# Nanobody mutants against a DUF4258 domain-containing protein

The surface covered by the nanobody on its target, a DUF4258 domain-containing protein from Micromonosporaceae, consisted mostly of loops. It comprised a basic N-terminal stretch, an acidic loop with hydrophobic residues at its centre, and a small valine–cysteine patch. All structures were computed, and the effect of each mutation on binding was likewise predicted rather than measured.

Target sequence: MARRSVWVAVLNISWRTAEKISHRHQLTADEVRDAVVCVAGLTYAWDVDVERGERAIVQVHLRGRPALVVLYPTDDPIGDIWNLGSAYFTDT

Starting nanobody: EVQLVESGGGLVQPGRSLTLSCAASGFTFDVARLGWYRQAPGKQRELVAAIYSDNTYVADSVKGRFTISRDNAKNSIYLQMNSLRPEDTALYYCRALTRYSWERYWGQGTQVTVSS

Backbone model:
Amino acid sequence: MARRSVWVAVLNISWRTAEKISHRHQLTADEVRDAVVCVAGLTYAWDVDVERGERAIVQVHLRGRPALVVLYPTDDPIGDIWNLGSAYFTDT
Amino acid sequence: EVQLVESGGGLVQPGRSLTLSCAASGFTFDVARLGWYRQAPGKQRELVAAIYSDNTYVADSVKGRFTISRDNAKNSIYLQMNSLRPEDTALYYCRALTRYSWERYWGQGTQVTVSS
């Protein structure tokens, strides 16, 4: 079943999520936004979280290292506003 | 073939109004998600307004001044821009997300310049 492609115009990051990615993964909200907001041709896969539902897992590079950014869709009319679930490096 | 054709841009003085139009074809219009973006020189494109069914979104920066509307009979959306300011100067793009193929399309853009 086809799912919408990922285009991020607005990335909502709660203070709680910002603290989590900073504390656990040493990532800032700004660098995550810079990697996904208004970026064409993002590489991603759709996934389903047991508790939170459908999400997109985006592959990016942060500071030259491979990382994943977890995006949850919102109910916005155009489908371009997303909530950040997490972001973390994958090169360990 | 999907087409989005914007019109209605121009040069206007601060405080004046403009109405932008976007005529769409090549997809099922009334179930598509549609909106307006803008891009000022040296800035990223930003979402200005969007509409799907009866639900609308308007960015905080233009809330109270801009209104989006849809006319399914004409396969068109409109952006009513009131109380225009120099910072509204930008290339305005129509944007569509189609319902069944989930593809996103851009128009070519229409220029709005607000200057005294």

In the starting model, nanobody R33, L47, A50, Y52, Y57 and R95 surrounded target P77, I78 and I81. Nanobody W102 lay along target A2–R4, while Y37 and R104 of the nanobody each reached both target W7 and D80. Every mutation was made in the nanobody, and each mutant was compared with the template, the best design up to that point.

## R33G+L34F

R33G+L34F was predicted to be strongly deleterious. In CDR1, R33 had hydrogen-bonded to the backbone of target D76 and rested against target P77 and I78, whereas L34 only grazed that isoleucine. The mutant could not be placed reliably. Losing the arginine side chain was a plausible cause, although the bulkier phenylalanine may have contributed.

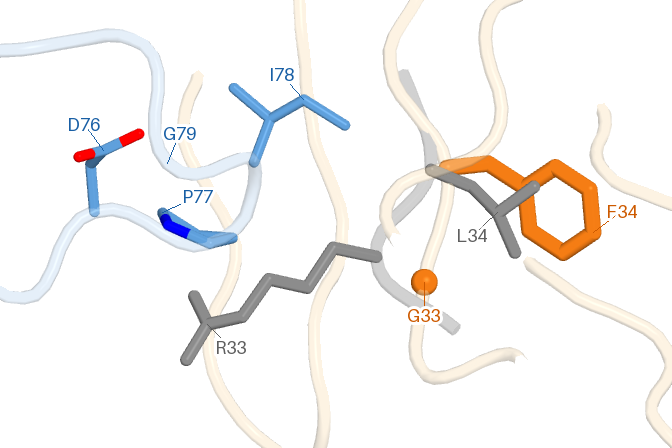
R33G+L34F is laid onto the template's pose, with old side chains gray, new ones orange and target D76–G79 blue. Only one of the repeated predictions is pictured each time, with dashes for its possible hydrogen bonds; only those that persist from model to model count as bonds in the text.

## R33G+L34I

The predicted effect of R33G+L34I was also strongly negative, and no dependable complex emerged. Isoleucine is a milder replacement for leucine, so suspicion fell on the shared glycine, which could not cover target P77 and I78. R33G was not tested alone, however.

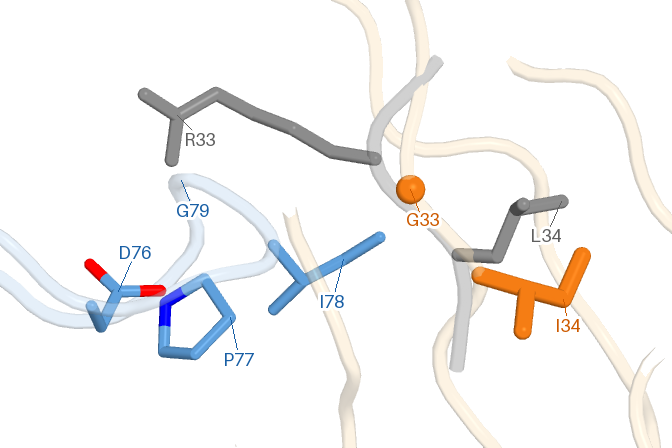
R33G+L34I is overlaid on the template's pose beside target D76–G79.

## R95E

R95E was predicted to be highly damaging. This CDR3 arginine had leaned against target I78, and with glutamate the binding mode became uncertain. A shorter, negative side chain probably suited this loop poorly, given the target's acidic D75, D76 and D80.

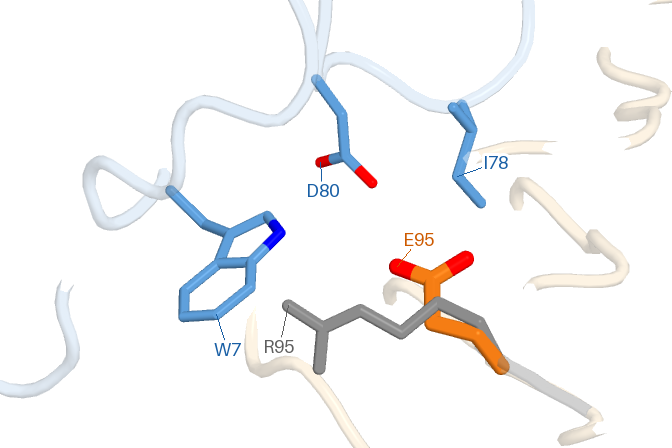
R95E is shown on the template's pose with target W7, I78 and D80.

## A50K+R104T

A50K+R104T was predicted to be severely deleterious. A50 in CDR2 had fitted against target P77 and I78. R104 in CDR3 had hydrogen-bonded to target S5 and G79, lain against W7 and formed a salt bridge with D80, despite the like charge of nearby target R4. No credible arrangement was found for the mutant. Lysine may have crowded the loop, and threonine probably lacked arginine's reach, but their effects were inseparable.

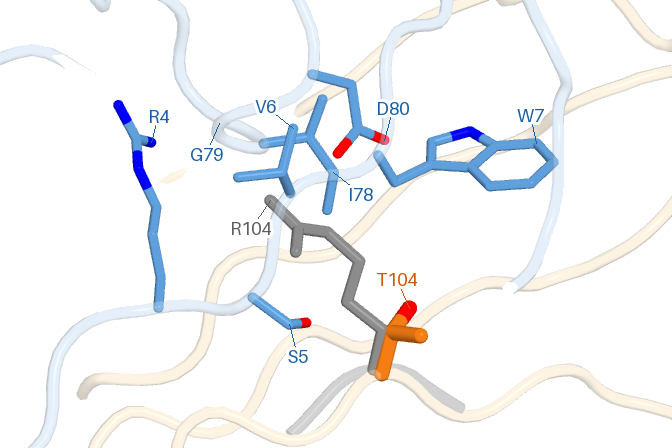
R104T is laid onto the template's pose among target R4–W7 and I78–D80.

## A50G+T56V

A50G+T56V was predicted to be advantageous and became the template. G50 retained only faint contact with target P77 and I78, and V56, like the threonine before it, hardly reached P77. Elsewhere, nanobody Q44 and R95 gained hydrogen bonds to the backbones of target V37 and I78, respectively. Nanobody L97 met target G79, while W102 lost target R3. A small resettling of the interface may have produced the gain, which could not be assigned to either mutation.

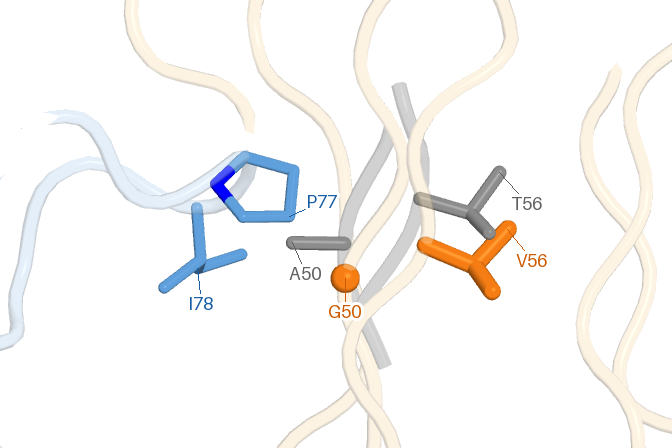
A50G+T56V is shown beside target P77 and I78.

## Y57D

Y57D had a strongly negative predicted effect. The CDR2 tyrosine had spanned target P77 and I81, and the mutant had no trustworthy placement. Aspartate presumably removed a broad cover from these hydrophobic residues while adding negative charge near an acidic loop.

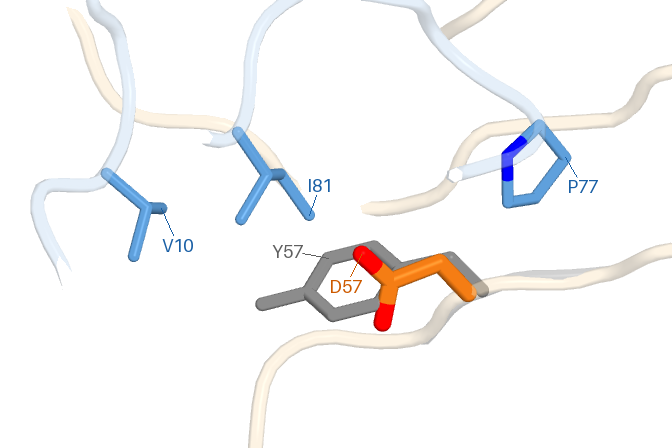
Y57D is overlaid on the template's pose near target V10, P77 and I81.

## Y52G

Y52G was predicted to be beneficial and was carried forward. The CDR2 tyrosine had rested on target P77, whereas glycine formed a backbone-to-backbone hydrogen bond with it. Nanobody N55 also gained a hydrogen bond to the backbone of target D75. Removing the ring apparently let CDR2 approach the loop more closely.

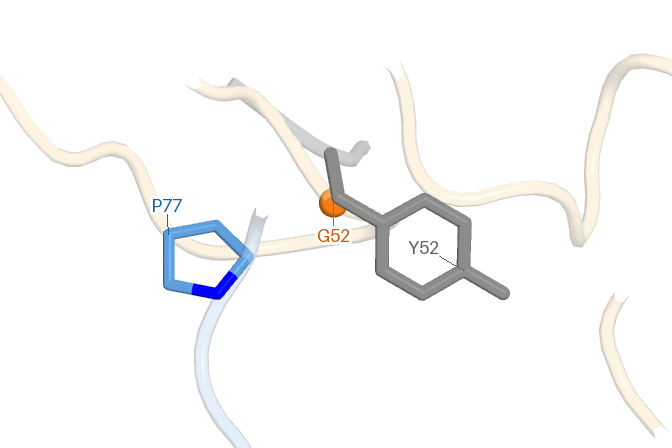
Y52G is shown next to target P77.

## G50A+L97V

G50A+L97V was predicted to be highly advantageous, and both mutations entered the template. Restoring alanine renewed close contact with target P77 and I78, while V97 in CDR3 met target I78 where leucine had met G79. Nanobody W102 regained target R3, although R33 and R95 lost their hydrogen bonds to the target backbone. Snugger hydrophobic packing may have outweighed those losses, but neither mutation was isolated.

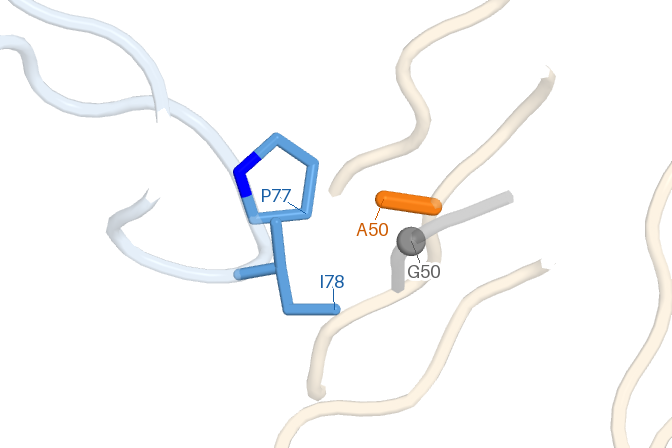
G50A is shown against target P77 and I78.

## G52Y

The reversion G52Y was predicted to be very damaging. In this template G52 only skimmed target P77, and reinstating tyrosine left the complex unresolved. This agreed with the earlier preference for glycine, though the contacts did not explain the severity, since the starting design had accommodated the ring.

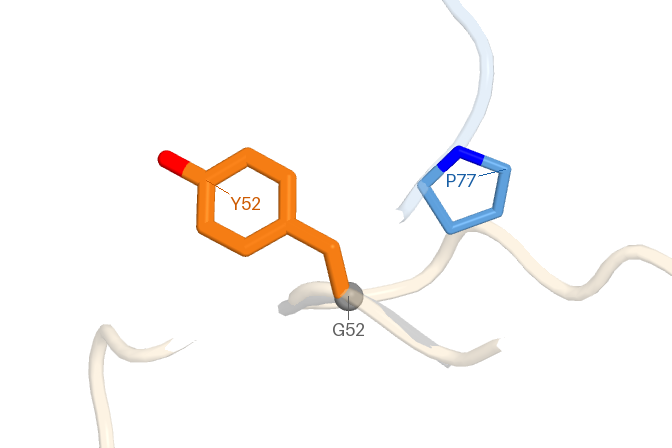
G52Y is laid onto the template's pose beside target P77.

## R104G

For R104G, the predicted effect was sharply negative. Glycine removed the side chain that had engaged target S5, W7, G79 and D80, and no convincing binding mode remained. This single mutation suggested that the arginine mattered as a bridge between the target's N-terminal stretch and its acidic loop.

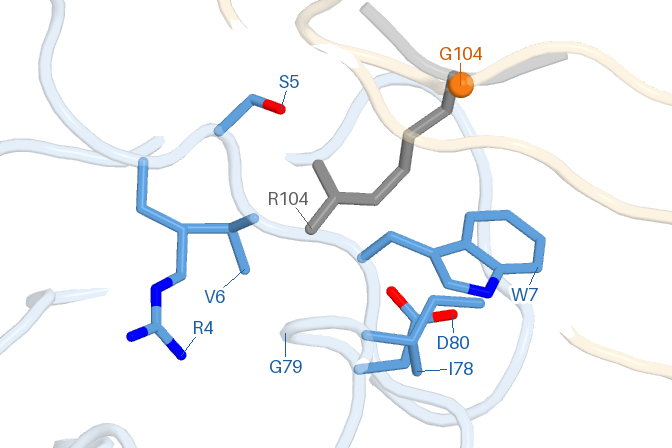
R104G is shown on the template's pose with target R4–W7 and I78–D80.

## Y100W+W102S

Y100W+W102S was predicted to be strongly deleterious. In CDR3, W102 had covered target R3, R4 and G79 and made a backbone hydrogen bond to S5, whereas serine kept only the contact with R4. Position 100 went from brushing target A2 to having no consistent partner. Nanobody R33 gained a hydrogen bond to the backbone of target P77. Losing the broad ring at 102 seemed the likelier cause, but the pair could not establish that.

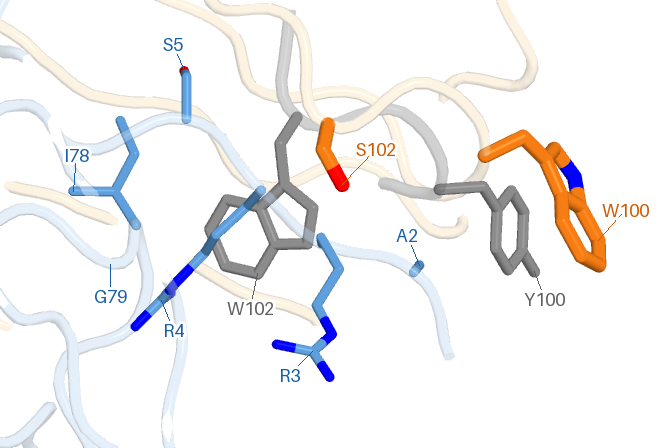
Y100W+W102S is shown with target A2–S5, I78 and G79.

## A50M

A50M was predicted to be severely damaging. Alanine's methyl group had sat directly against target P77 and I78, and the methionine mutant could not be positioned with confidence. The space was probably too tight for a long side chain, consistent with the earlier mutant carrying lysine here.

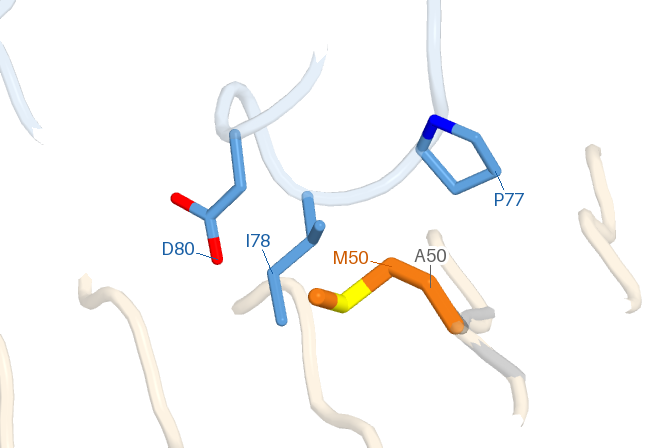
A50M is overlaid on the template's pose near target P77, I78 and D80.

## R33L+R95I

R33L+R95I had a large negative predicted effect. Both arginines had contacted target I78, with R33 also touching target P77 and R95 forming a salt bridge to target D80. The mutant adopted a different pose, in which L33 lay against target V37 and C38 and I95 had no stable contact. Hydrophobic character alone seemed insufficient to hold the acidic loop.

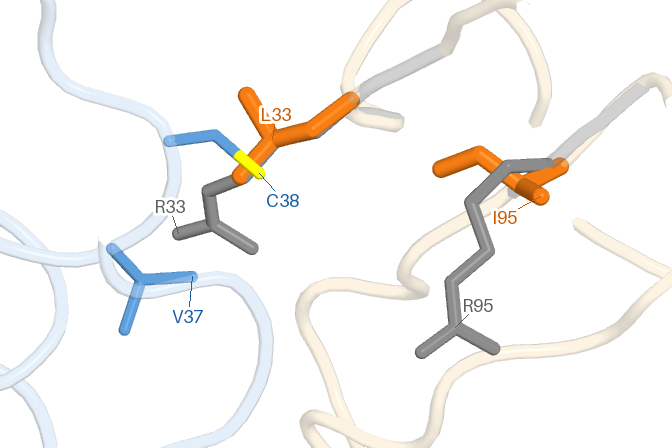
R33L+R95I is shown near target V37 and C38, with the template laid onto the mutant's pose.

## R33I

R33I alone was predicted to be highly deleterious. Arginine's contacts with target P77 and I78 gave way to an ill-defined complex. Together with the glycine and leucine mutants, this suggested that the position needed arginine's length, its positive charge or both.

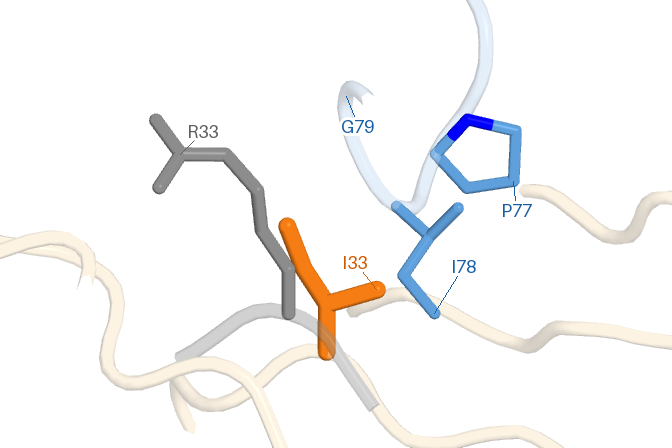
R33I is shown with target P77, I78 and G79.

## Y100F

Y100F was predicted to be neutral, and the template was kept. Either ring made only glancing contact with target A2, so the tyrosine hydroxyl appeared to contribute little at this edge of the interface.

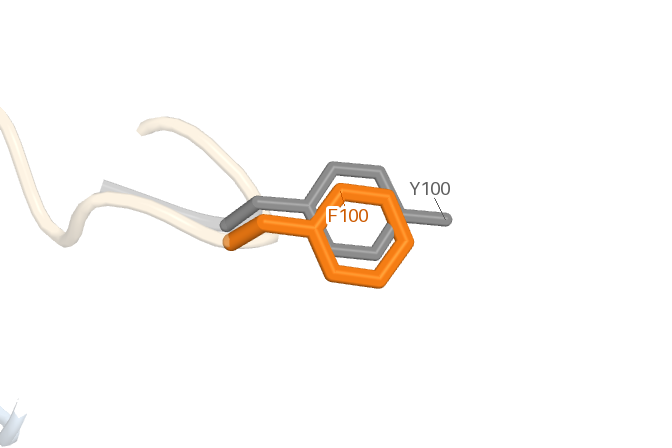
Y100F is shown with no target residue close enough to be drawn.

## L34I+Y57L

The predicted effect of L34I+Y57L was strongly negative. Position 34 remained at the fringe of target I78. L57 kept tyrosine's contact with target P77 but not with I81, and nanobody V97 lost target I78. As with Y57D, the aromatic ring's reach was probably missed, although a contribution from L34I could not be excluded.

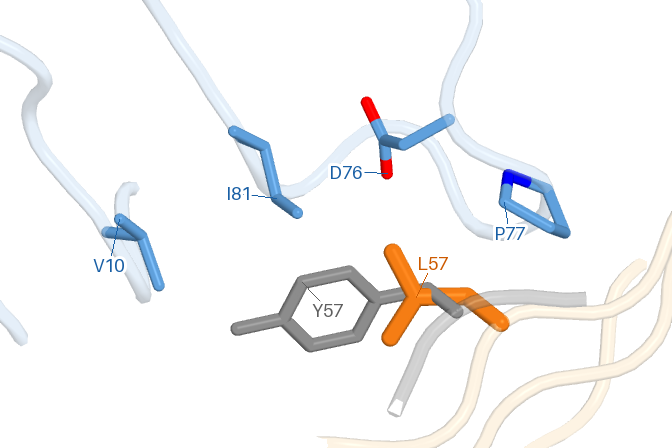
Y57L is shown beside target V10, D76, P77 and I81.

## W102R

W102R was predicted to be very damaging. Of tryptophan's target partners, arginine retained only R4. Nanobody L47 and W106 also lost target A9 and W7, respectively, although R33 gained a hydrogen bond to the backbone of target P77. Positive charge likely fitted poorly beside target R3 and R4, but the similar result with serine pointed to the missing ring as the common problem.

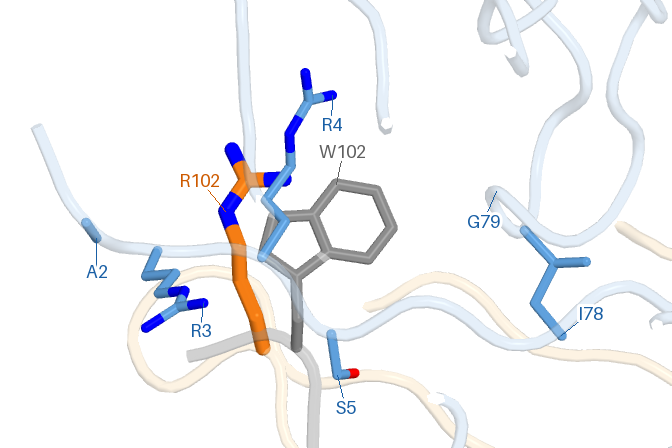
W102R is shown with target A2–S5, I78 and G79.

## S101V+R104D

S101V+R104D was predicted to be strongly deleterious. D104 still hydrogen-bonded to target S5 but lost W7, G79 and the salt bridge with D80. Position 101 exchanged a marginal contact with target A2 for equally light ones with R3–S5. Nanobody W102 lost target R4 and G79, R33 came near the like charge of target R4, and R95 gained target W7. Shortening residue 104 and reversing its charge plausibly drove the decline, though S101V was not tested separately.

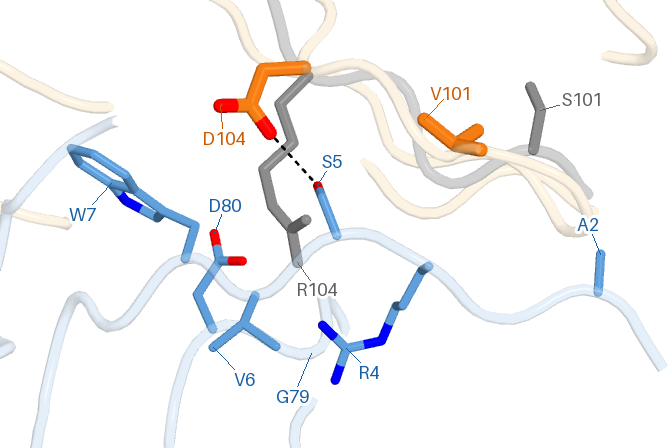
S101V+R104D is shown among target A2, R4–W7, G79 and D80.

## Y52G+T56V+L97V

The best design overall carried Y52G+T56V+L97V, with position 50 back at alanine. Its complex was modelled confidently, and the combination was predicted to be highly advantageous relative to the start.

Final nanobody: EVQLVESGGGLVQPGRSLTLSCAASGFTFDVARLGWYRQAPGKQRELVAAIGSDNVYVADSVKGRFTISRDNAKNSIYLQMNSLRPEDTALYYCRAVTRYSWERYWGQGTQVTVSS

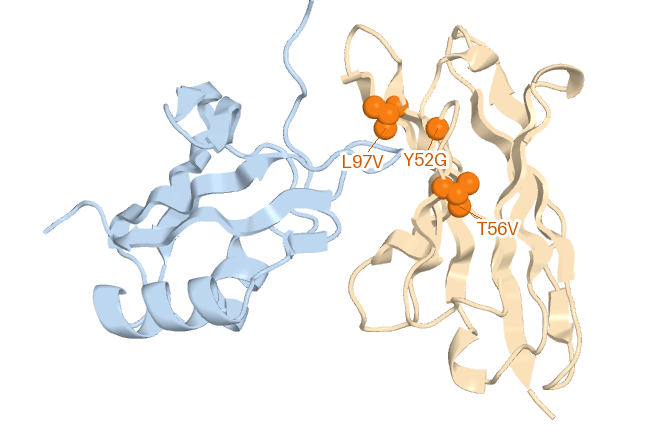
The final complex shows the target in pale blue and the nanobody in pale orange, with side chains that differ from the start as orange spheres.

## What this target wants from a binder

The predictions favored a close enclosure of target P77 and I78, with small residues at binder positions 50 and 52, best as alanine and glycine, and valine at 97 alongside that alanine. Tyrosine at 57 extended the cover to target I81. Long, positive side chains were preferred at 33, 95 and 104, the last two pairing with target D80, and R104 also reaching target S5 and W7. Tryptophan at 102 suited the target's N-terminal stretch. Binder Y37, Q44, L47, N55 and W106 supplied further contacts but were never varied.

Position 100 tolerated phenylalanine. The predictions argued against bulk at 50 or 52, acidic residues at 57, 95 or 104, shorter replacements for the three arginines, and loss of the aromatic rings at 57 and 102.